How can a binder cover a patch of aromatic side chains while also satisfying the acidic residues and backbone groups around it? That is the problem posed by this site on a BrnT family toxin from Desulfomonile tiedjei.

Target sequence: MRYVLQDAVFTWDANKAETNLREHSVSFEEACEVFFDPLYEMIEDDSVEGEQRWDFIGYSKANRALFVVGAEQEDDAWRIISARELEKKERLRYEEKDDT

Starting nanobody: QVQLQESGGGLVQAGGSLRLSCAASEHIFRNYDIGWFRQAPGKEREFVAAIKLPRGRPYYADSVKGRFTISRDNAKRTQYLQMSSLKPEDTAVYYCAAISVVVSTFEPGNFLYWGQGTQVTVSS

The structures and every change in binding described here are predictions, not measurements. Residues are numbered sequentially along each chain, without an antibody numbering scheme. Each candidate is made from and compared with the reference, the best design so far, and its mutations carry forward only if it becomes the new reference.

## Candidate 1

With tyrosine 32 to glutamine and leucine 112 to arginine, is binding better, worse or the same?

About the same, by prediction. In the binder's first recognition loop, CDR1, Tyr32 hydrogen-bonds to the backbone of target Asp37 and Pro38 and rests against Tyr40. Glutamine keeps only the Pro38 bond, while Arg112 in CDR3 makes fuller contact with that proline than leucine does. The effects may be small or may offset each other.

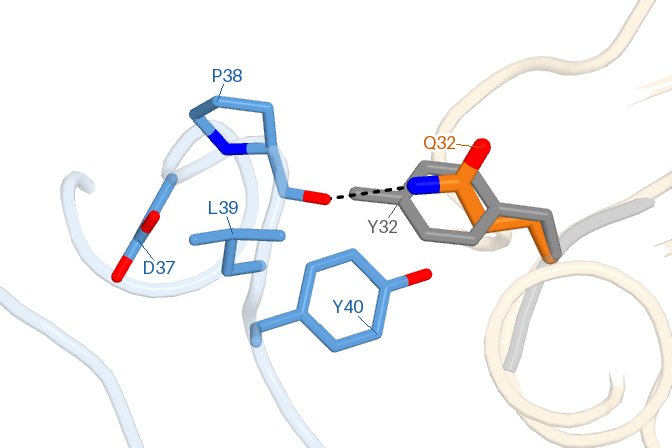
Tyrosine 32 to glutamine, with the old side chain gray, the new one orange and target Asp37, Pro38, Leu39 and Tyr40 blue. Throughout, dashed lines are the polar contacts of just the one model drawn; only those that persist from model to model count as bonds in the text.

## Candidate 2

Would you label tyrosine 32 to glutamate, with leucine 112 to isoleucine, a gain, a loss or neutral?

Neutral in the model. Binder Glu32 stays against target Tyr40 but gives up the tyrosine's hydrogen bonds, and binder Ile112 settles on target Pro38. Tyrosine thus seems replaceable here, at least when position 112 changes too.

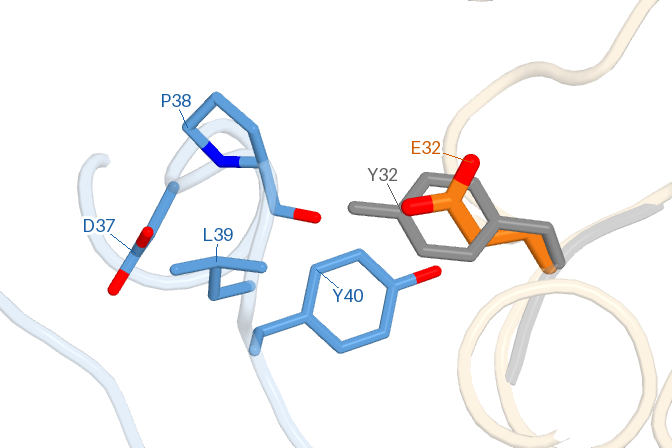
Tyrosine 32 to glutamate, beside target Asp37, Pro38, Leu39 and Tyr40.

## Candidate 3

Say we mutate lysine 52 to glutamate and valine 103 to alanine: gain, loss or no real change?

A large predicted loss. In the reference, Lys52 in CDR2 grazes target Asp76, and Val103 in CDR3 lies against target Asp7 and Phe36. The candidate cannot be placed reliably, so its contacts are unknown. Charge repulsion and reduced hydrophobic contact are both plausible causes.

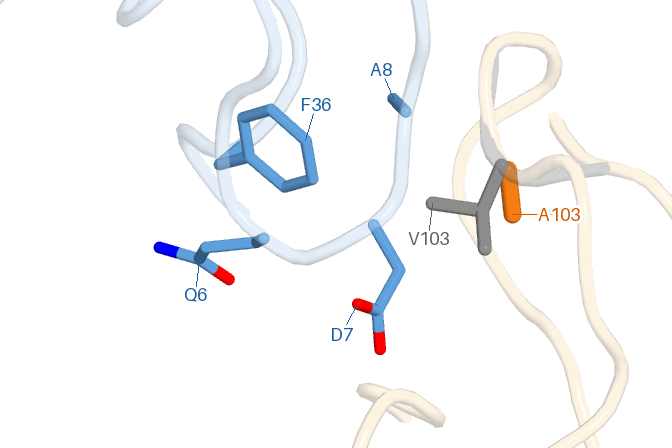
Valine 103 to alanine, near target Gln6, Asp7, Ala8 and Phe36.

## Candidate 4

Is arginine 30 to glutamate, with asparagine 31 to valine, better than the reference, worse or the same?

Predicted to be worse. In CDR1, Arg30 brushes target Met42, whereas Glu30 finds no lasting contact. Binder Val31 keeps its backbone bond to target Tyr40 but lacks the amide that bonds to the Met42 backbone. That loss may matter, as may adding negative charge near an acidic surface.

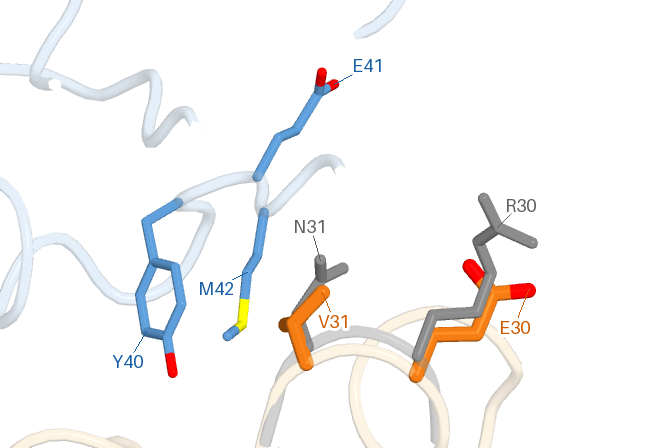
Asparagine 31 to valine and arginine 30 to glutamate, with target Tyr40, Glu41 and Met42.

## Candidate 5

Does asparagine 31 to lysine, with tyrosine 113 to tryptophan, count as gain, loss or neutral?

A large computed loss. Binder Lys31 gains a salt bridge to target Glu41 but loses the bond to the Met42 backbone. In CDR3, Trp113 touches target Pro38 without tyrosine's hydrogen bond to its backbone. The new charge pair apparently cannot make up for what is lost, though neither mutation is tested alone.

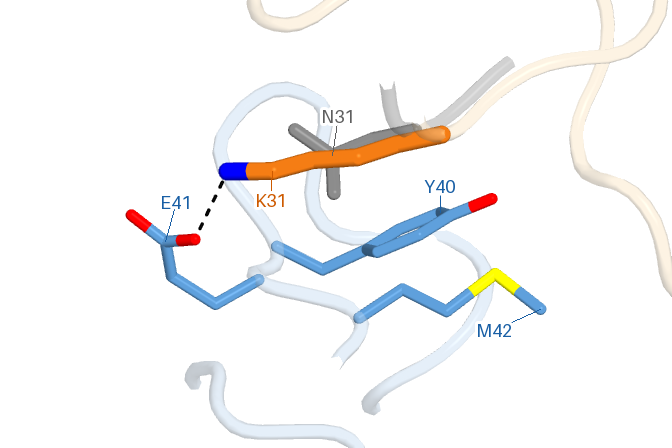
Asparagine 31 to lysine, beside target Tyr40, Glu41 and Met42.

## Candidate 6

Suppose we change proline 54 to arginine: does binding gain, lose or hold steady?

It is predicted to lose. This CDR2 proline sits against target Trp54 and Trp78. Arginine keeps those contacts and adds a salt bridge to target Glu72, but binder Arg57 loses its bridge to target Asp76. Proline's rigid ring may help hold the loop in a useful shape.

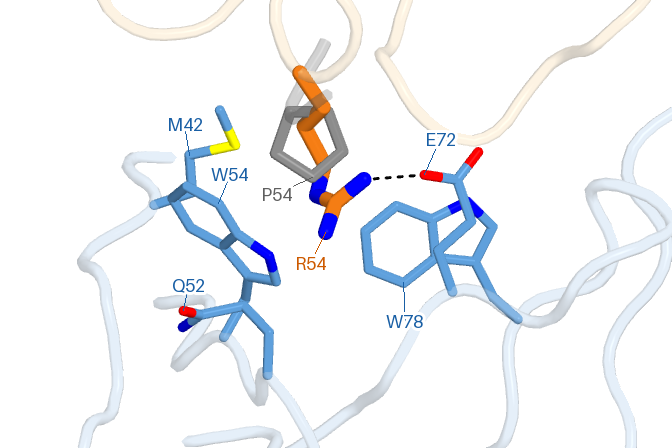
Proline 54 to arginine, among target Met42, Trp54, Glu72 and Trp78.

## Candidate 7

With serine 100 to methionine and serine 104 to glutamate, is binding better, worse or the same?

Worse, the model says. In CDR3, Met100 trades serine's bond to the target Phe35 backbone for contact with Phe36, Asp37 and Pro38, while binder Glu104 reaches target Val9. Binder Tyr32 and Tyr113 also lose bonds to the target backbone, so the added bulk may disturb its neighbors, although the new charge could contribute.

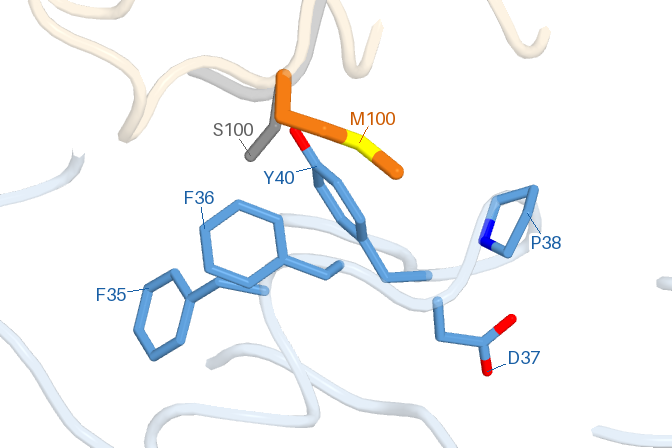
Serine 100 to methionine, near target Phe35, Phe36, Asp37 and Pro38.

## Candidate 8

How would you label histidine 27 to valine, with arginine 57 to lysine: gain, loss or neutral?

A large loss in predicted binding. His27 in CDR1 bonds to the backbone of target Pro38 and leans on Leu39, while Arg57 in CDR2 pairs with target Asp76. Neither replacement holds a steady contact. Releasing both loops' grips at once probably explains the drop, but their shares cannot be separated.

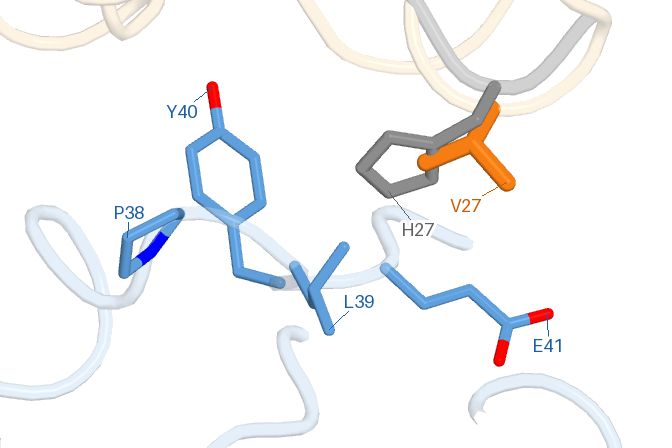
Histidine 27 to valine, with target Pro38, Leu39, Tyr40 and Glu41.

## Candidate 9

Say we mutate arginine 55 to lysine: gain, loss or no real change?

No real change is predicted. Arg55 in CDR2 engages both the carboxylate and the backbone of target Glu72, which lysine only skims. These bonds may add little because water competes well for exposed polar groups.

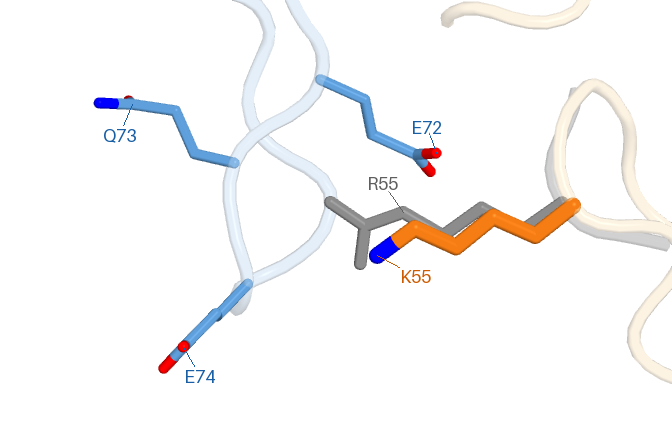
Arginine 55 to lysine, beside target Glu72, Gln73 and Glu74.

## Candidate 10

Is aspartate 33 to serine, with valine 103 to isoleucine, better than the reference, worse or the same?

Better by prediction, so this becomes the reference. Neither residue at CDR1 position 33 contacts the target steadily, and binder Ile103 stays on target Phe36 while leaving Asp7. Elsewhere, binder Lys52 gains a salt bridge to target Glu72. Removing an acid may suit this acidic site, and isoleucine may fit better, but neither mutation can be credited alone.

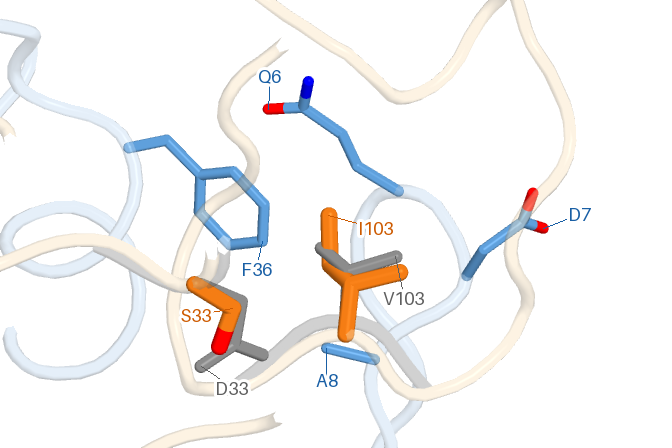
Valine 103 to isoleucine and aspartate 33 to serine, with target Gln6, Asp7, Ala8 and Phe36.

## Candidate 11

Would you call valine 102 to alanine a gain, a loss or neutral?

A predicted gain, and alanine joins the reference. Val102 in CDR3 touches target Ala8, Phe10, Phe35, Phe36 and Trp78, while alanine touches only Phe10 and Phe35. However, the backbone of binder Val101 now bonds to target Trp78, and binder Lys52 and Tyr59 engage target Asp76. A smaller side chain may let the loop seat more comfortably.

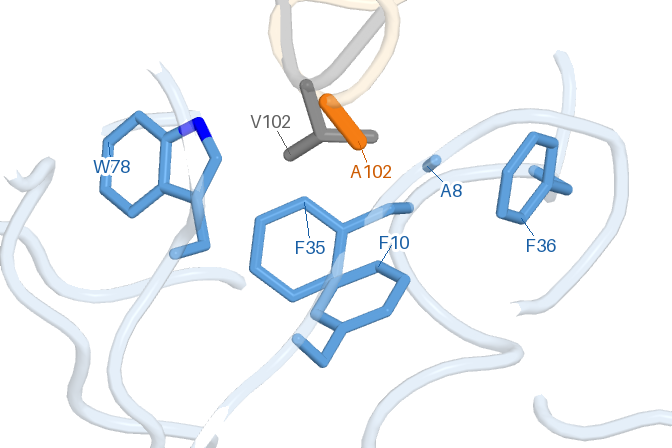
Valine 102 to alanine, among target Ala8, Phe10, Phe35, Phe36 and Trp78.

## Candidate 12

Suppose we change alanine 102 to aspartate: gain, loss or no real change?

A large computed loss. Alanine's methyl group rests on target Phe10 and Phe35, and no trustworthy arrangement emerges for aspartate. Burying a carboxylate among aromatic rings strips away its water without supplying a counter-charge, which is the likely cost.

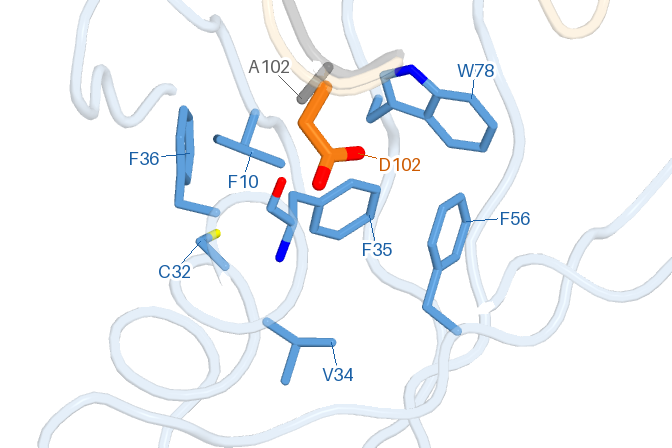
Alanine 102 to aspartate, laid onto the reference's pose near target Phe10, Phe35, Phe56 and Trp78.

## Candidate 13

With tyrosine 59 to arginine, is binding better, worse or the same?

About the same in the model. This CDR2 position exchanges a hydrogen bond to target Asp76 for a salt bridge, while binder Lys52 loses contact with that aspartate. Either polar partner seems adequate.

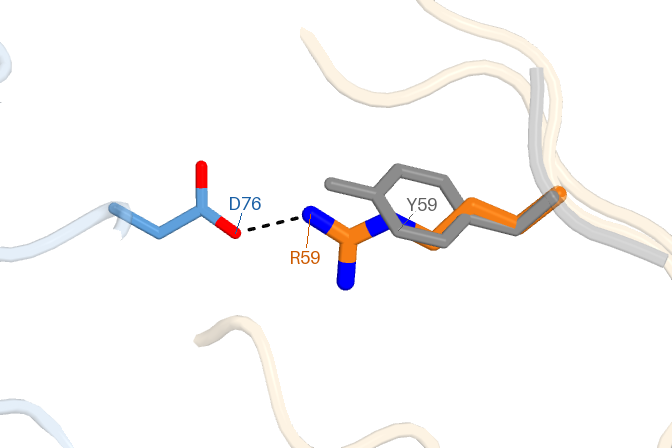
Tyrosine 59 to arginine, beside target Asp76.

## Candidate 14

Does serine 100 to isoleucine count as gain, loss or neutral?

Neutral, as computed. Isoleucine gives up the bond to the target Phe35 backbone and lies against Phe36 and Tyr40, while binder Ile103 and Val101 lose their respective contacts with those rings. Packing seems merely redistributed, and serine's hydrogen bond appears replaceable.

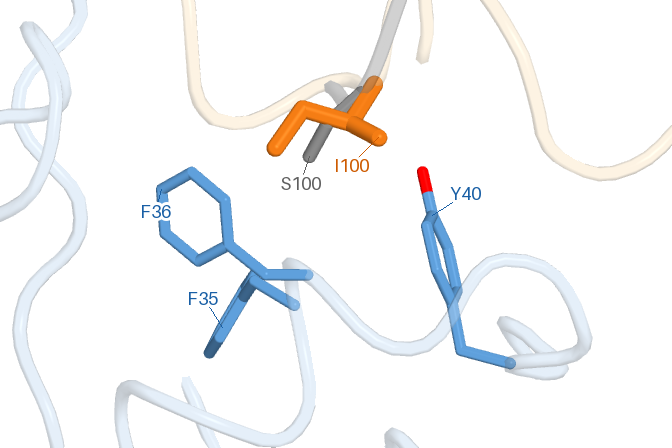
Serine 100 to isoleucine, near target Phe35, Phe36 and Tyr40.

## Candidate 15

Say we mutate valine 101 to threonine and isoleucine 103 to threonine: gain, loss or no real change?

A predicted loss. Binder Thr101 keeps valine's backbone bonds but no longer packs against target Trp78. Binder Thr103 leaves target Phe36 for Ala8 and a bond to the Asp7 backbone. Together, the more polar side chains probably cover the aromatic surface less well.

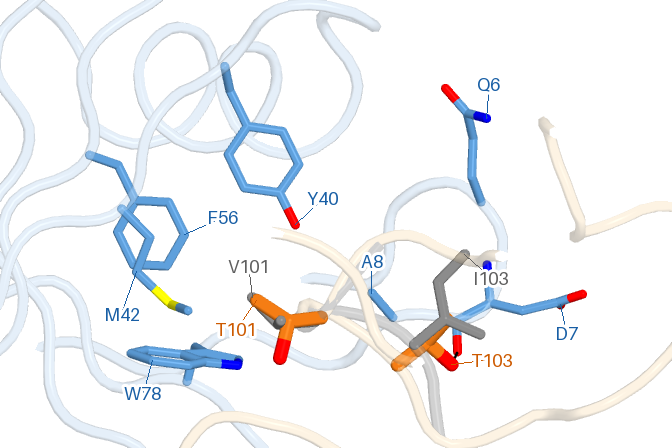
Valine 101 and isoleucine 103 to threonine, with target Asp7, Ala8, Tyr40, Met42, Phe56 and Trp78.

## Candidate 16

Is arginine 30 to asparagine, with lysine 52 to arginine, better than the reference, worse or the same?

Predicted to be about the same. Binder position 30 still only brushes target Met42. Binder Arg52 keeps the salt bridge to target Glu72 and adds bonds to the carboxylate and backbone of Asp76. The extra contacts bring no clear benefit, perhaps because they displace water that serves as well.

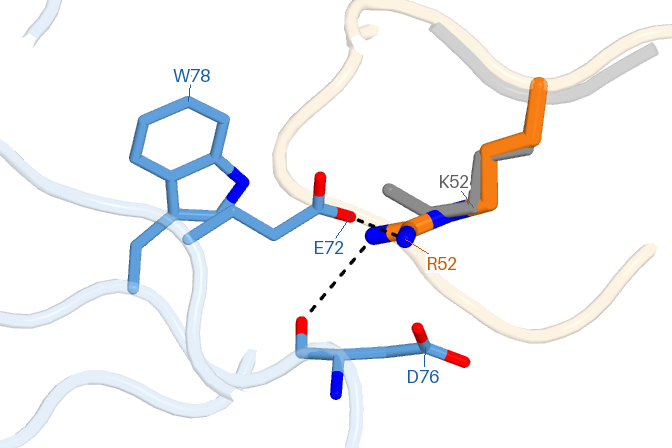
Lysine 52 to arginine, beside target Glu72, Asp76 and Trp78.

## Candidate 17

How would you label serine 100 to arginine, with valine 101 to leucine: gain, loss or neutral?

A large loss in the model. Binder Arg100 bonds to the backbone of target Phe36 instead of Phe35, and binder Leu101 loses both packing and backbone bonding with target Trp78. Binder Asn110 and Tyr113 also lose their bonds to target Asp7 and Pro38, suggesting that the larger pair unseats CDR3.

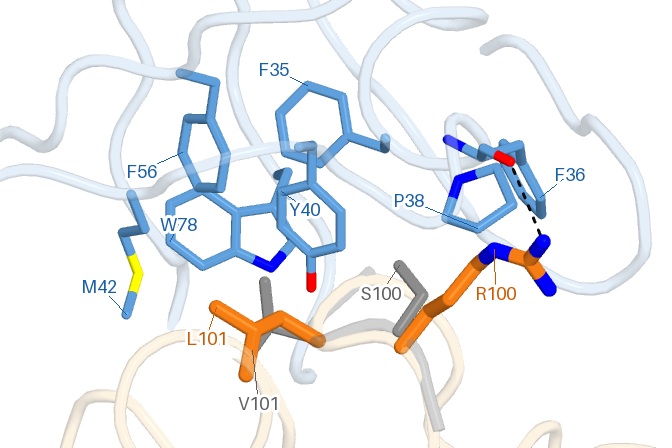
Valine 101 to leucine and serine 100 to arginine, among target Phe35, Phe36, Tyr40, Phe56 and Trp78.

## Candidate 18

Suppose we change threonine 105 to glycine and tyrosine 113 to tryptophan: gain, loss or no real change?

No real change is expected. In CDR3, Gly105 drops a faint contact with target Asp7, and binder Trp113 again trades a hydrogen bond for packing on target Pro38. This tolerance points toward lysine 31 as the trouble in candidate 5, although the backgrounds differ.

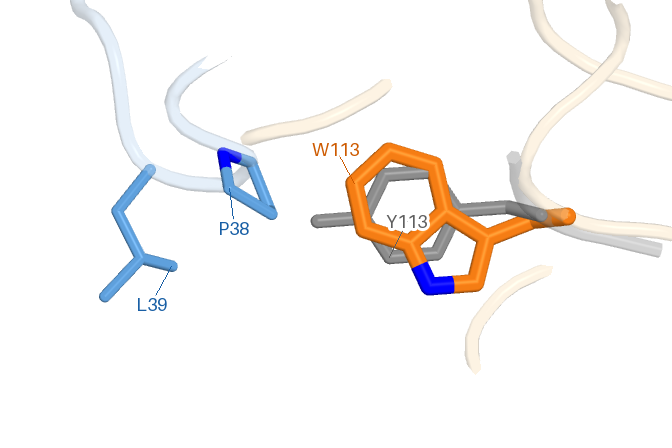
Tyrosine 113 to tryptophan, beside target Pro38 and Leu39.

## The design and the site

The best design is candidate 11, which carries aspartate 33 to serine, valine 102 to alanine and valine 103 to isoleucine. It is predicted to bind far better than the start, with a confidently modelled interface.

Final sequence: QVQLQESGGGLVQAGGSLRLSCAASEHIFRNYSIGWFRQAPGKEREFVAAIKLPRGRPYYADSVKGRFTISRDNAKRTQYLQMSSLKPEDTAVYYCAAISVAISTFEPGNFLYWGQGTQVTVSS

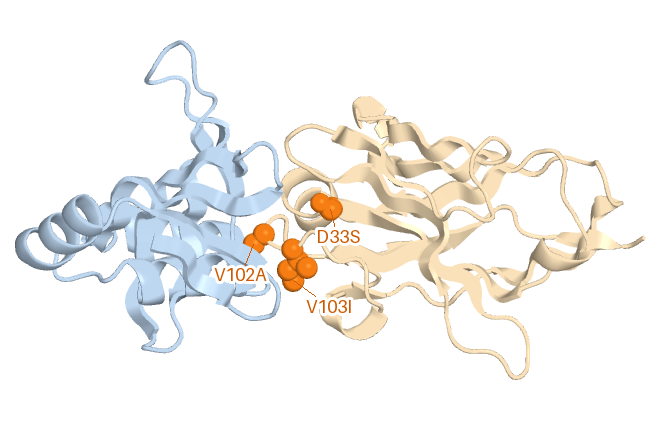
The whole final complex, with the target pale blue, the binder pale orange and side chains that differ from the start as orange spheres.

The predictions favor a compact, nonpolar stretch of CDR3 against the target's aromatic patch. Binder Val101 covers target Tyr40, Met42, Phe56 and Trp78, with its backbone bonded to Tyr40 and Trp78. The binder's small Ala102 meets target Phe10 and Phe35, and its Ile103 meets target Phe36. Of the retained mutations, only alanine's benefit is isolated.

Around this core, they favor binder His27 and Asn31 bonding to the target backbone, Pro54 against the target's tryptophans, a neutral residue at 33, and lysine or arginine at 52 facing target Glu72 and Asp76. Much of this rests on paired mutations. Binder positions 32, 55, 59 and 112 tolerate the replacements tried, and position 100 accepts serine or isoleucine.

The predictions argue against an acid at 102 and, less certainly, against long side chains at 100, leucine at 101, threonines at 101 and 103, and new acids near the target's own. They also give no reason to add a salt bridge at the expense of loop shape or existing hydrogen bonds.